A tyrosine on a helical face of the target, a bacterial lysozyme inhibitor LprI-like N-terminal domain-containing protein, offers a binder both an aromatic ring and a hydroxyl group. The binder here is a nanobody that meets this face with its CDR2 and CDR3 loops. All structures and binding effects are computed rather than measured, and may be mistaken.

Target: MKRFLLTALVAACSPLSVFASDCMDTASTQGEMNKCAHQLYKAADKQLNDTYHSVTTRLGDDAQIKKKLVAAQRNWVAFRDAECDFVAFQTAGGTVEPMVKLLCLEKVTTKRAAELQDYLDCQEGDTSCPLPPAK

Starting nanobody: QVQLVESGGGLVQAGGSLRLSCAASGRTFSTYHAGWFRQAPGKEREFVAVVYKEGGLTDYAHSVKGRFTISRDNAKNTVYLQMNSLKPEDTAVYYCAVGNNVYFEEFVDYWGQGTQVTVSS

Computed backbone of the complex, before any changes:
Amino acid sequence: MKRFLLTALVAACSPLSVFASDCMDTASTQGEMNKCAHQLYKAADKQLNDTYHSVTTRLGDDAQIKKKLVAAQRNWVAFRDAECDFVAFQTAGGTVEPMVKLLCLEKVTTKRAAELQDYLDCQEGDTSCPLPPAK
Amino acid sequence: QVQLVESGGGLVQAGGSLRLSCAASGRTFSTYHAGWFRQAPGKEREFVAVVYKEGGLTDYAHSVKGRFTISRDNAKNTVYLQMNSLKPEDTAVYYCAVGNNVYFEEFVDYWGQGTQVTVSS
């Protein structure tokens, strides 16, 4: 039972979404690397969107603080896009440019998702926390 | 300064298909994600689909995944929504949207005026 389960499970079920970081390790062409970078950025963007939704749910119906969060997020998007245009600038016109830009977008987006997650994880009694406690 | 004009809405029988188009004015269309929202009578406007400005990336609301296909043509400044296997619950006003995050209404920069889709049973 154990020996057959190991062989069958490894061979039969390797969905591409499980290997978000592994796709870059196995890519062998620039086209494959660009496609992997697209998937990594999409995953980071989904993580940010899910975390943002959790933050807005925690804030409830407080329109004033939500307005400030939206403003911060819009300015962050402008920063992200400008930063990654800068990072990818010298690759412009080359086949590597999509990968360089998308990996930059993924990195900056992952960091922002972590920052919003830190607000959700404020310790009880932290008066500097912008969010109300969980519950 | 982007203007969005939807077309292709109408009345269709359940199981039928429609293709929505959204023509954008301005040379900055390629700098936005493009997407579709819809609003059924008495309901909140909801996300339907997005195509990213970083080409080749799409995403869909769970309720339409596998039935709807979003695409864009940056040379024509146009986004499309192919809607197949339509159900009465797809009846809504469909809005074209562009922005740097078109999953949430608050991050949409420009909206179209909407086009009615009605699916009869």
């Amino acid at each position: 039972m154990k020996r057959f389960l190991l062989t069958a499970l490894v061979a039969a079920c390797s969905p591409l979404s499980v290997f978000a970081s592994d796709c870059m390790d196995t890519a062998s062409t620039q086209g494959e690397m660009n496609k992997c970078a697209h998937q990594l950025y999409k995953a980071a963007d989904k993580q940010l969107n899910d975390t943002y939704h959790s933050v807005t749910t925690r804030l409830g119906d407080d329109a004033q603080i939500k307005k400030k969060l939206v403003a911060a997020q819009r300015n962050w998007v402008a920063f992200r896009d400008a930063e990654c245009d800068f990072v990818a600038f010298q690759t412009a016109g080359g086949t590597v440019e999509p990968m360089v830009k998308l990996l930059c977008l993924e990195k900056v987006t992952t960091k922002r998702a972590a920052e919003l997650q830190d607000y959700l994880d404020c310790q009880e009694g932290d008066t500097s926390c912008p969010l109300p406690p969980a519950k | 300064q982007v203007q969005l004009v939807e077309s292709g809405g109408g009345l269709v029988q359940a199981g039928g298909s429609l293709r929505l188009s959204c023509a954008a004015s301005g040379r900055t269309f390629s700098t936005y994600h493009a997407g579709w929202f819809r609003q059924a009578p008495g309901k909140e406007r909801e996300f339907v689909a997005v195509v990213y400005k970083e080409g080749g990336l799409t995403d869909y609301a769970h309720s339409v995944k596998g039935r709807f296909t979003i695409s864009r043509d940056n040379a024509k400044n146009t986004v499309y929504l192919q809607m197949n296997s339509l159900k009465p619950e797809d009846t809504a006003v469909y809005y074209c949207a562009v922005g740097n995050n078109v999953y949430f209404e608050e991050f949409v920069d420009y909206w179209g005026q909407g086009t009615q889709v009605t699916v009869s049973s």

Numbering is sequential along each chain and follows no antibody scheme. Mutations are always in the nanobody, and each mutant is made from and compared with the best design so far.

Phe107 to Met, in CDR3, is predicted to be favorable. The ring lies against target Tyr52, Val70, Gln73 and Arg74, whereas methionine keeps only the last two. Elsewhere, nanobody Asn100 gains a backbone hydrogen bond with target Arg80, so a slimmer side chain may let the loop settle better. This mutant becomes the best design so far.

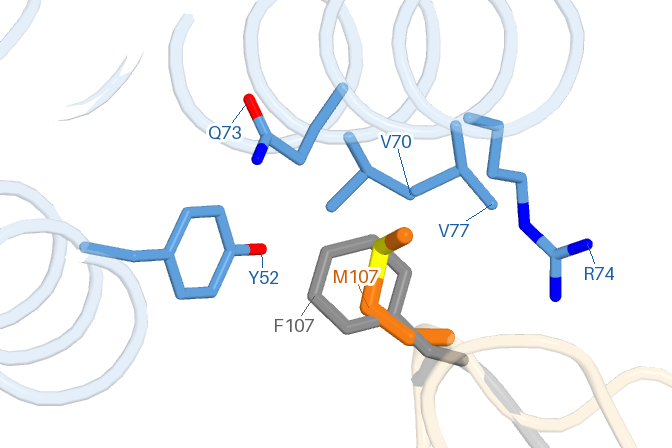
Phe107 to Met near target Tyr52, Gln73 and Arg74, with the old side chain gray, the new one orange and target residues blue, as in all close-ups. Dashes in these pictures mark polar contacts in a single prediction; only those that persist from model to model count as bonds in the text.

Met107 to Leu appears to have essentially no effect on predicted binding. Leucine keeps target Gln73 and trades Arg74 for Tyr52, apparently an even exchange between similarly sized nonpolar residues. Methionine stays.

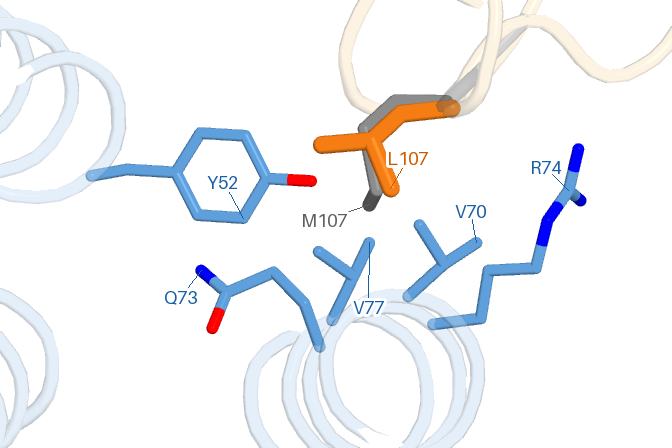
Met107 to Leu near target Tyr52, Gln73 and Arg74.

For modelled binding, Thr58 to Asp with Glu106 to Trp is very harmful. Thr58 in CDR2 makes a backbone hydrogen bond with target Lys42. Glu106 in CDR3 hydrogen-bonds to target Tyr52, rests against it and Val70, and has a backbone bond with Arg74. The mutant cannot be placed reliably, and this pair alone does not show which mutation is responsible.

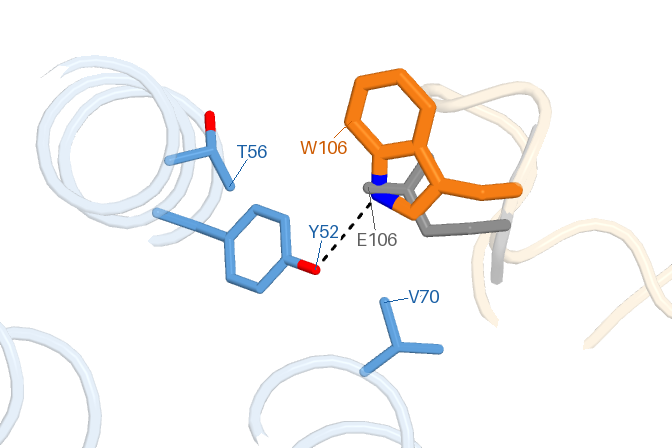
Glu106 to Trp near target Tyr52, Thr56 and Val70.

Glu106 to Ile with Val108 to Trp is predicted to be strongly unfavorable. Both original residues make backbone hydrogen bonds with target Arg74, and isoleucine cannot replace the glutamate's bond to target Tyr52. That loss or the tryptophan's bulk could unseat CDR3, but no dependable complex emerges to tell.

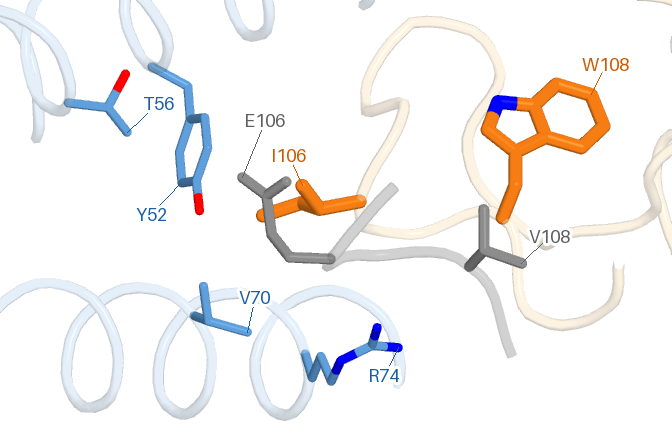
Glu106 to Ile and Val108 to Trp near target Tyr52, Val70 and Arg74.

Tyr52 to Arg with Gly55 to Asn appears to greatly impair modelled binding. The nanobody's own Tyr52, in CDR2, lies against target Tyr41 and Asp45 and hydrogen-bonds to the latter, while Gly55 only grazes target His38. Arginine could in principle pair with Asp45, but it gives up the aromatic ring, and the mutant's position on the target is uncertain.

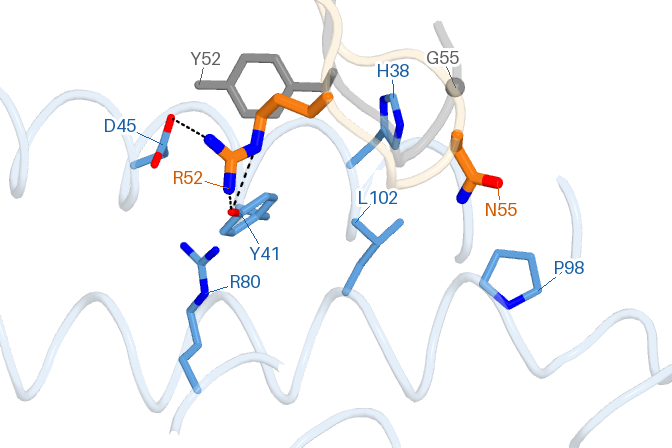
Tyr52 to Arg and Gly55 to Asn near target His38, Tyr41 and Asp45.

For predicted binding, Asn100 to Lys with Met107 to Leu is beneficial. Lysine, in CDR3, retains the asparagine's contact with target Val77 and backbone bond with Arg80, and adds a salt bridge to Asp81. Leucine again touches target Tyr52 and Gln73. Since leucine alone is neutral, the new charge pair probably explains the gain. Both mutations are carried forward.

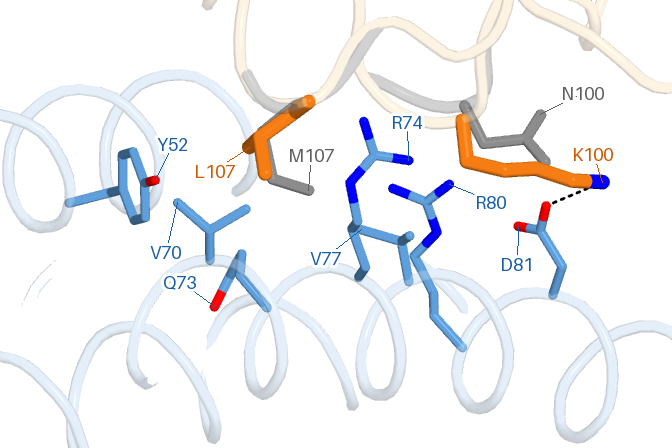
Asn100 to Lys and Met107 to Leu near target Tyr52, Gln73, Val77, Arg80 and Asp81.

Glu106 to Trp, now alone, is computed to be strongly unfavorable. Tryptophan preserves the hydrogen bonds with target Tyr52 and Arg74 and contacts both Tyr52 and Val70. However, nanobody Leu107 loses target Gln73, and nanobody Glu54 moves away from target Leu105 and the like-charged Asp81. The large ring may shift the whole nanobody, and could suffice to explain the earlier result with Asp58.

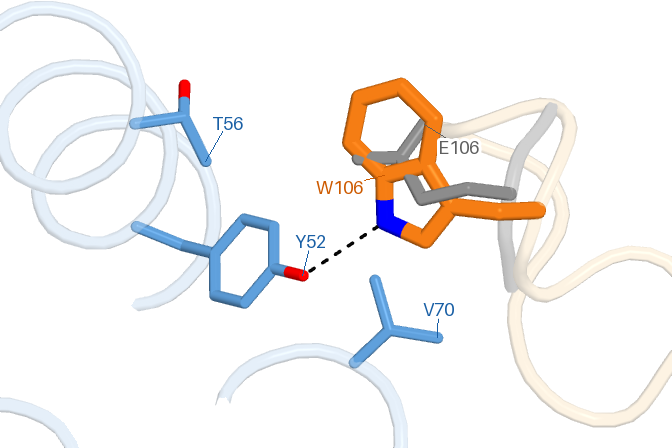
Glu106 to Trp near target Tyr52, Thr56 and Val70.

Gly55 to Ala with Thr58 to Asp appears to improve predicted binding. These CDR2 positions make the same backbone hydrogen bonds before and after, with target His38 and Lys42 respectively, so the contacts do not explain the gain. Alanine may stiffen the loop, or aspartate may suit the nearby positive charge, but neither is tested alone. Both enter the best design so far.

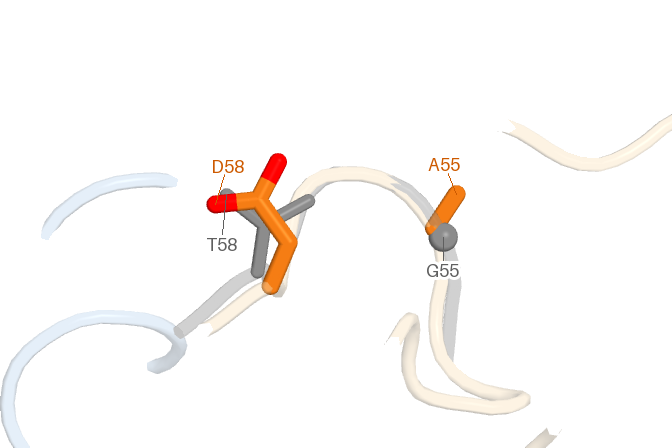
Gly55 to Ala and Thr58 to Asp, with no target residue close enough to be drawn.

For computed binding, Asp58 to Gly with Lys100 to Leu is very harmful. Glycine keeps the backbone bond with target Lys42. Leucine still touches target Val77, but the Arg80 backbone bond and Asp81 salt bridge disappear. This fits a preference for positive charge at position 100, although a looser CDR2 could contribute.

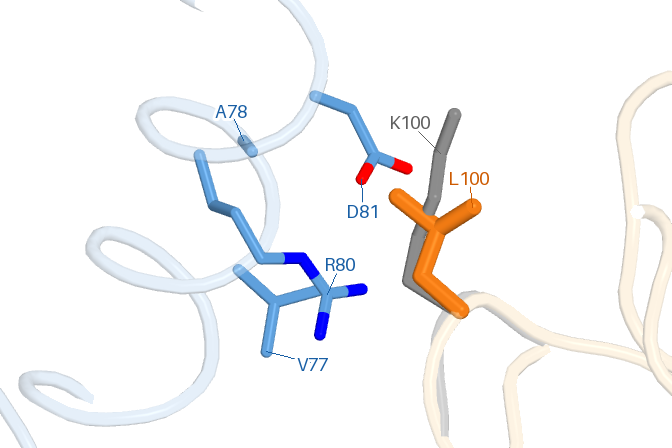
Lys100 to Leu near target Val77, Arg80 and Asp81.

Thr31 to Asn with Phe104 to Tyr is predicted to be strongly unfavorable. In CDR1, threonine brushes target Asp81 and asparagine makes no lasting contact. In CDR3, tyrosine keeps the phenylalanine's packing against target Asn49, Tyr52 and His53 and adds a hydrogen bond to the Asn49 backbone. These small changes leave the large setback unexplained.

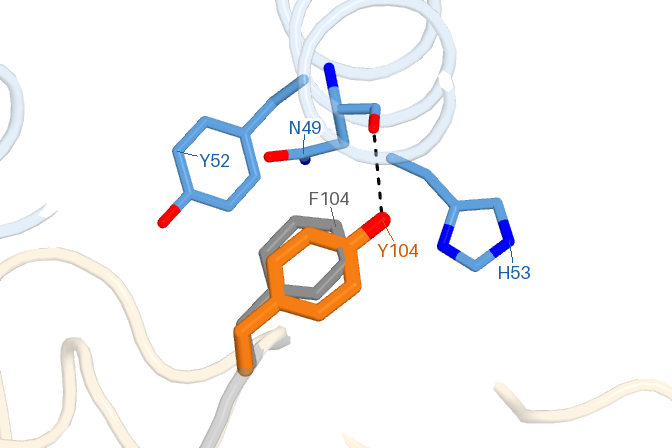
Phe104 to Tyr near target Asn49, Tyr52 and His53.

Leu107 to Arg with Val108 to Thr appears to sharply impair modelled binding. Leu107 packs against target Tyr52 and Gln73, and Val108 has its backbone bond with Arg74. The mutant finds no trustworthy placement. A positive charge beside target Arg74 is a plausible cause, though threonine cannot be excluded.

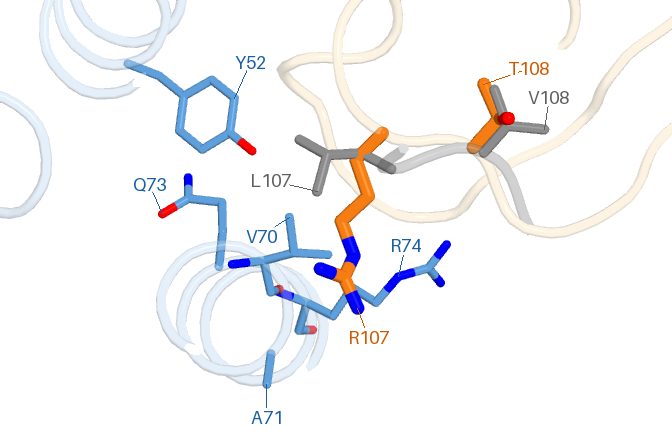
Leu107 to Arg and Val108 to Thr, laid onto the earlier design's pose, near target Tyr52, Gln73 and Arg74.

For predicted binding, Glu54 to Ile with Glu106 to Val is very harmful. Glu54 in CDR2 rests on target Leu102 and Leu105, which might seem to invite isoleucine, while valine cannot hydrogen-bond to target Tyr52 as Glu106 does. With both acids removed, the binding mode becomes uncertain and the effects cannot be separated.

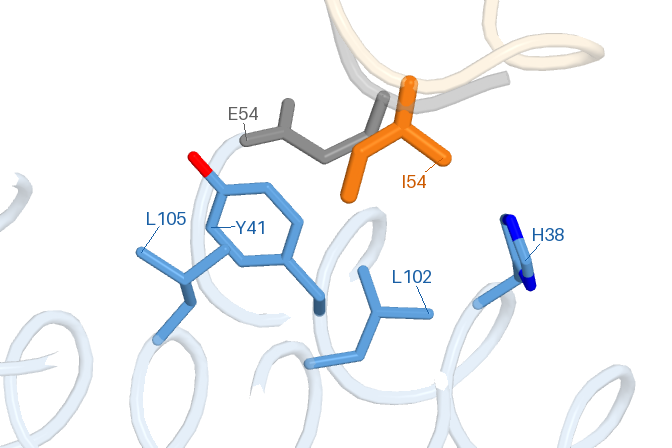
Glu54 to Ile, laid onto the earlier design's pose, near target Tyr41, Leu102 and Leu105.

Glu54 to Met alone is computed to be strongly unfavorable. Methionine is of similar length and should suit target Leu102 and Leu105, yet no reliable complex forms. The glutamate's charge or polarity may matter in a way its contacts do not reveal.

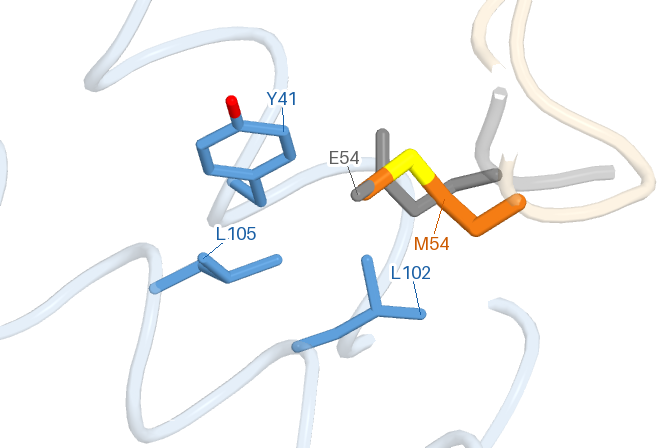
Glu54 to Met near target Tyr41, Leu102 and Leu105.

Tyr52 to His with Leu57 to Ala appears to greatly impair predicted binding. Nanobody Tyr52 engages target Tyr41 and Asp45, and Leu57 covers target His38, Tyr41 and Lys42. Shrinking both probably strips CDR2 of much of its packing, and the mutant has no well-defined position.

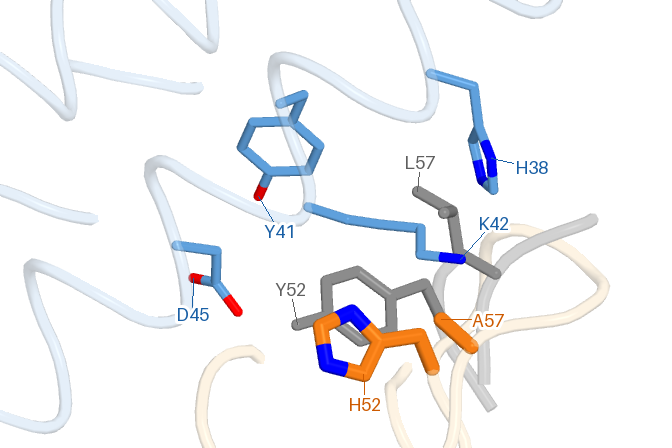
Tyr52 to His and Leu57 to Ala near target His38, Tyr41, Lys42 and Asp45.

For modelled binding, Leu107 to Val is very harmful. The complex can no longer be placed with confidence. Valine is shorter and branches next to the backbone, so it may fail to reach target Gln73, which phenylalanine, methionine and leucine can all contact.

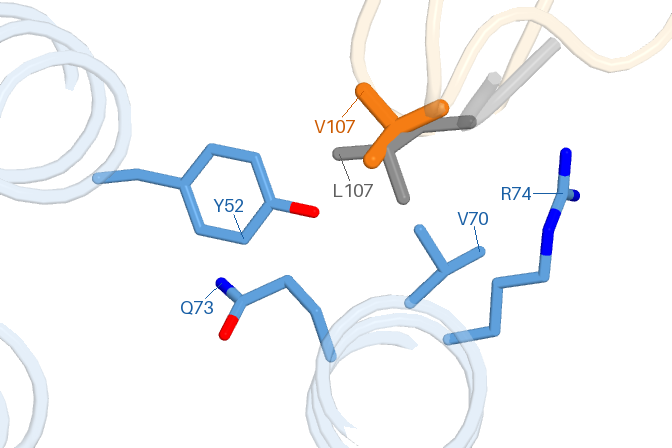
Leu107 to Val near target Tyr52, Gln73 and Arg74.

Asn101 to Phe, in CDR3, is predicted to be strongly unfavorable. A hydrogen bond to target Asn49 gives way to packing against target Leu48, Asn49 and Val77, and neighboring nanobody Lys100 loses its salt bridge to target Asp81. The added nonpolar contact apparently does not repay these polar losses.

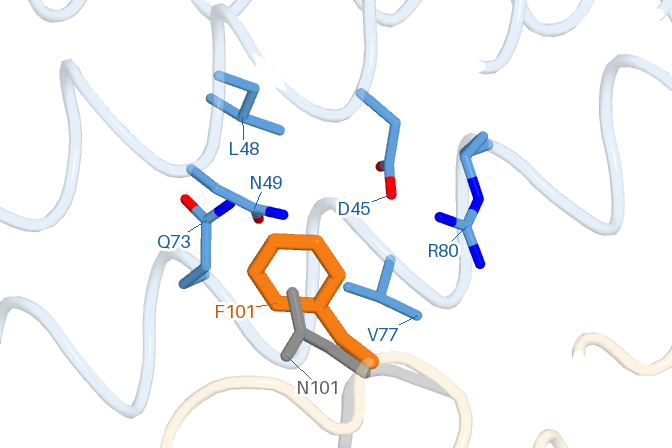
Asn101 to Phe near target Leu48, Asn49 and Val77.

The best design overall carries Gly55 to Ala, Thr58 to Asp, Asn100 to Lys and Phe107 to Leu. It is predicted to bind far better than the starting nanobody, with a confidently modelled interface.

Final nanobody: QVQLVESGGGLVQAGGSLRLSCAASGRTFSTYHAGWFRQAPGKEREFVAVVYKEAGLDDYAHSVKGRFTISRDNAKNTVYLQMNSLKPEDTAVYYCAVGKNVYFEELVDYWGQGTQVTVSS

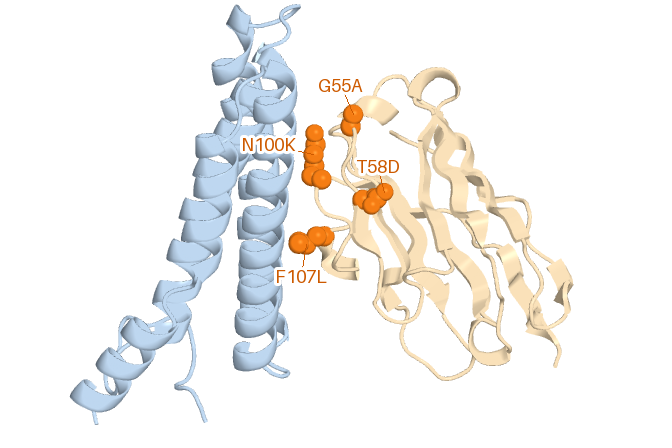
The whole final complex, with the target pale blue, the nanobody pale orange and side chains that differ from the start as orange spheres.

Against this target, the predictions favor a CDR3 with lysine at 100 to pair with target Asp81, a small polar residue at 101 for target Asn49, and glutamate at 106 for target Tyr52. Position 107 suits a medium-sized nonpolar side chain, leucine or methionine, against target Gln73. Phe104 stays as the ring against target Asn49, Tyr52 and His53, and Asp109 keeps its salt bridge to target Arg74.

In CDR2, they favor keeping Glu54 beside target Leu102 and Leu105, and Tyr52 and Leu57 over target Tyr41 and its neighbors, with Ala55 and Asp58 added. The evidence for those last four comes only from paired mutations. Lys53, never varied, supplies a second salt bridge to target Asp81. The predictions disfavor large rings at 101 or 106, valine at 107, and nonpolar replacements for the glutamates, even where the neighboring target surface looks hydrophobic.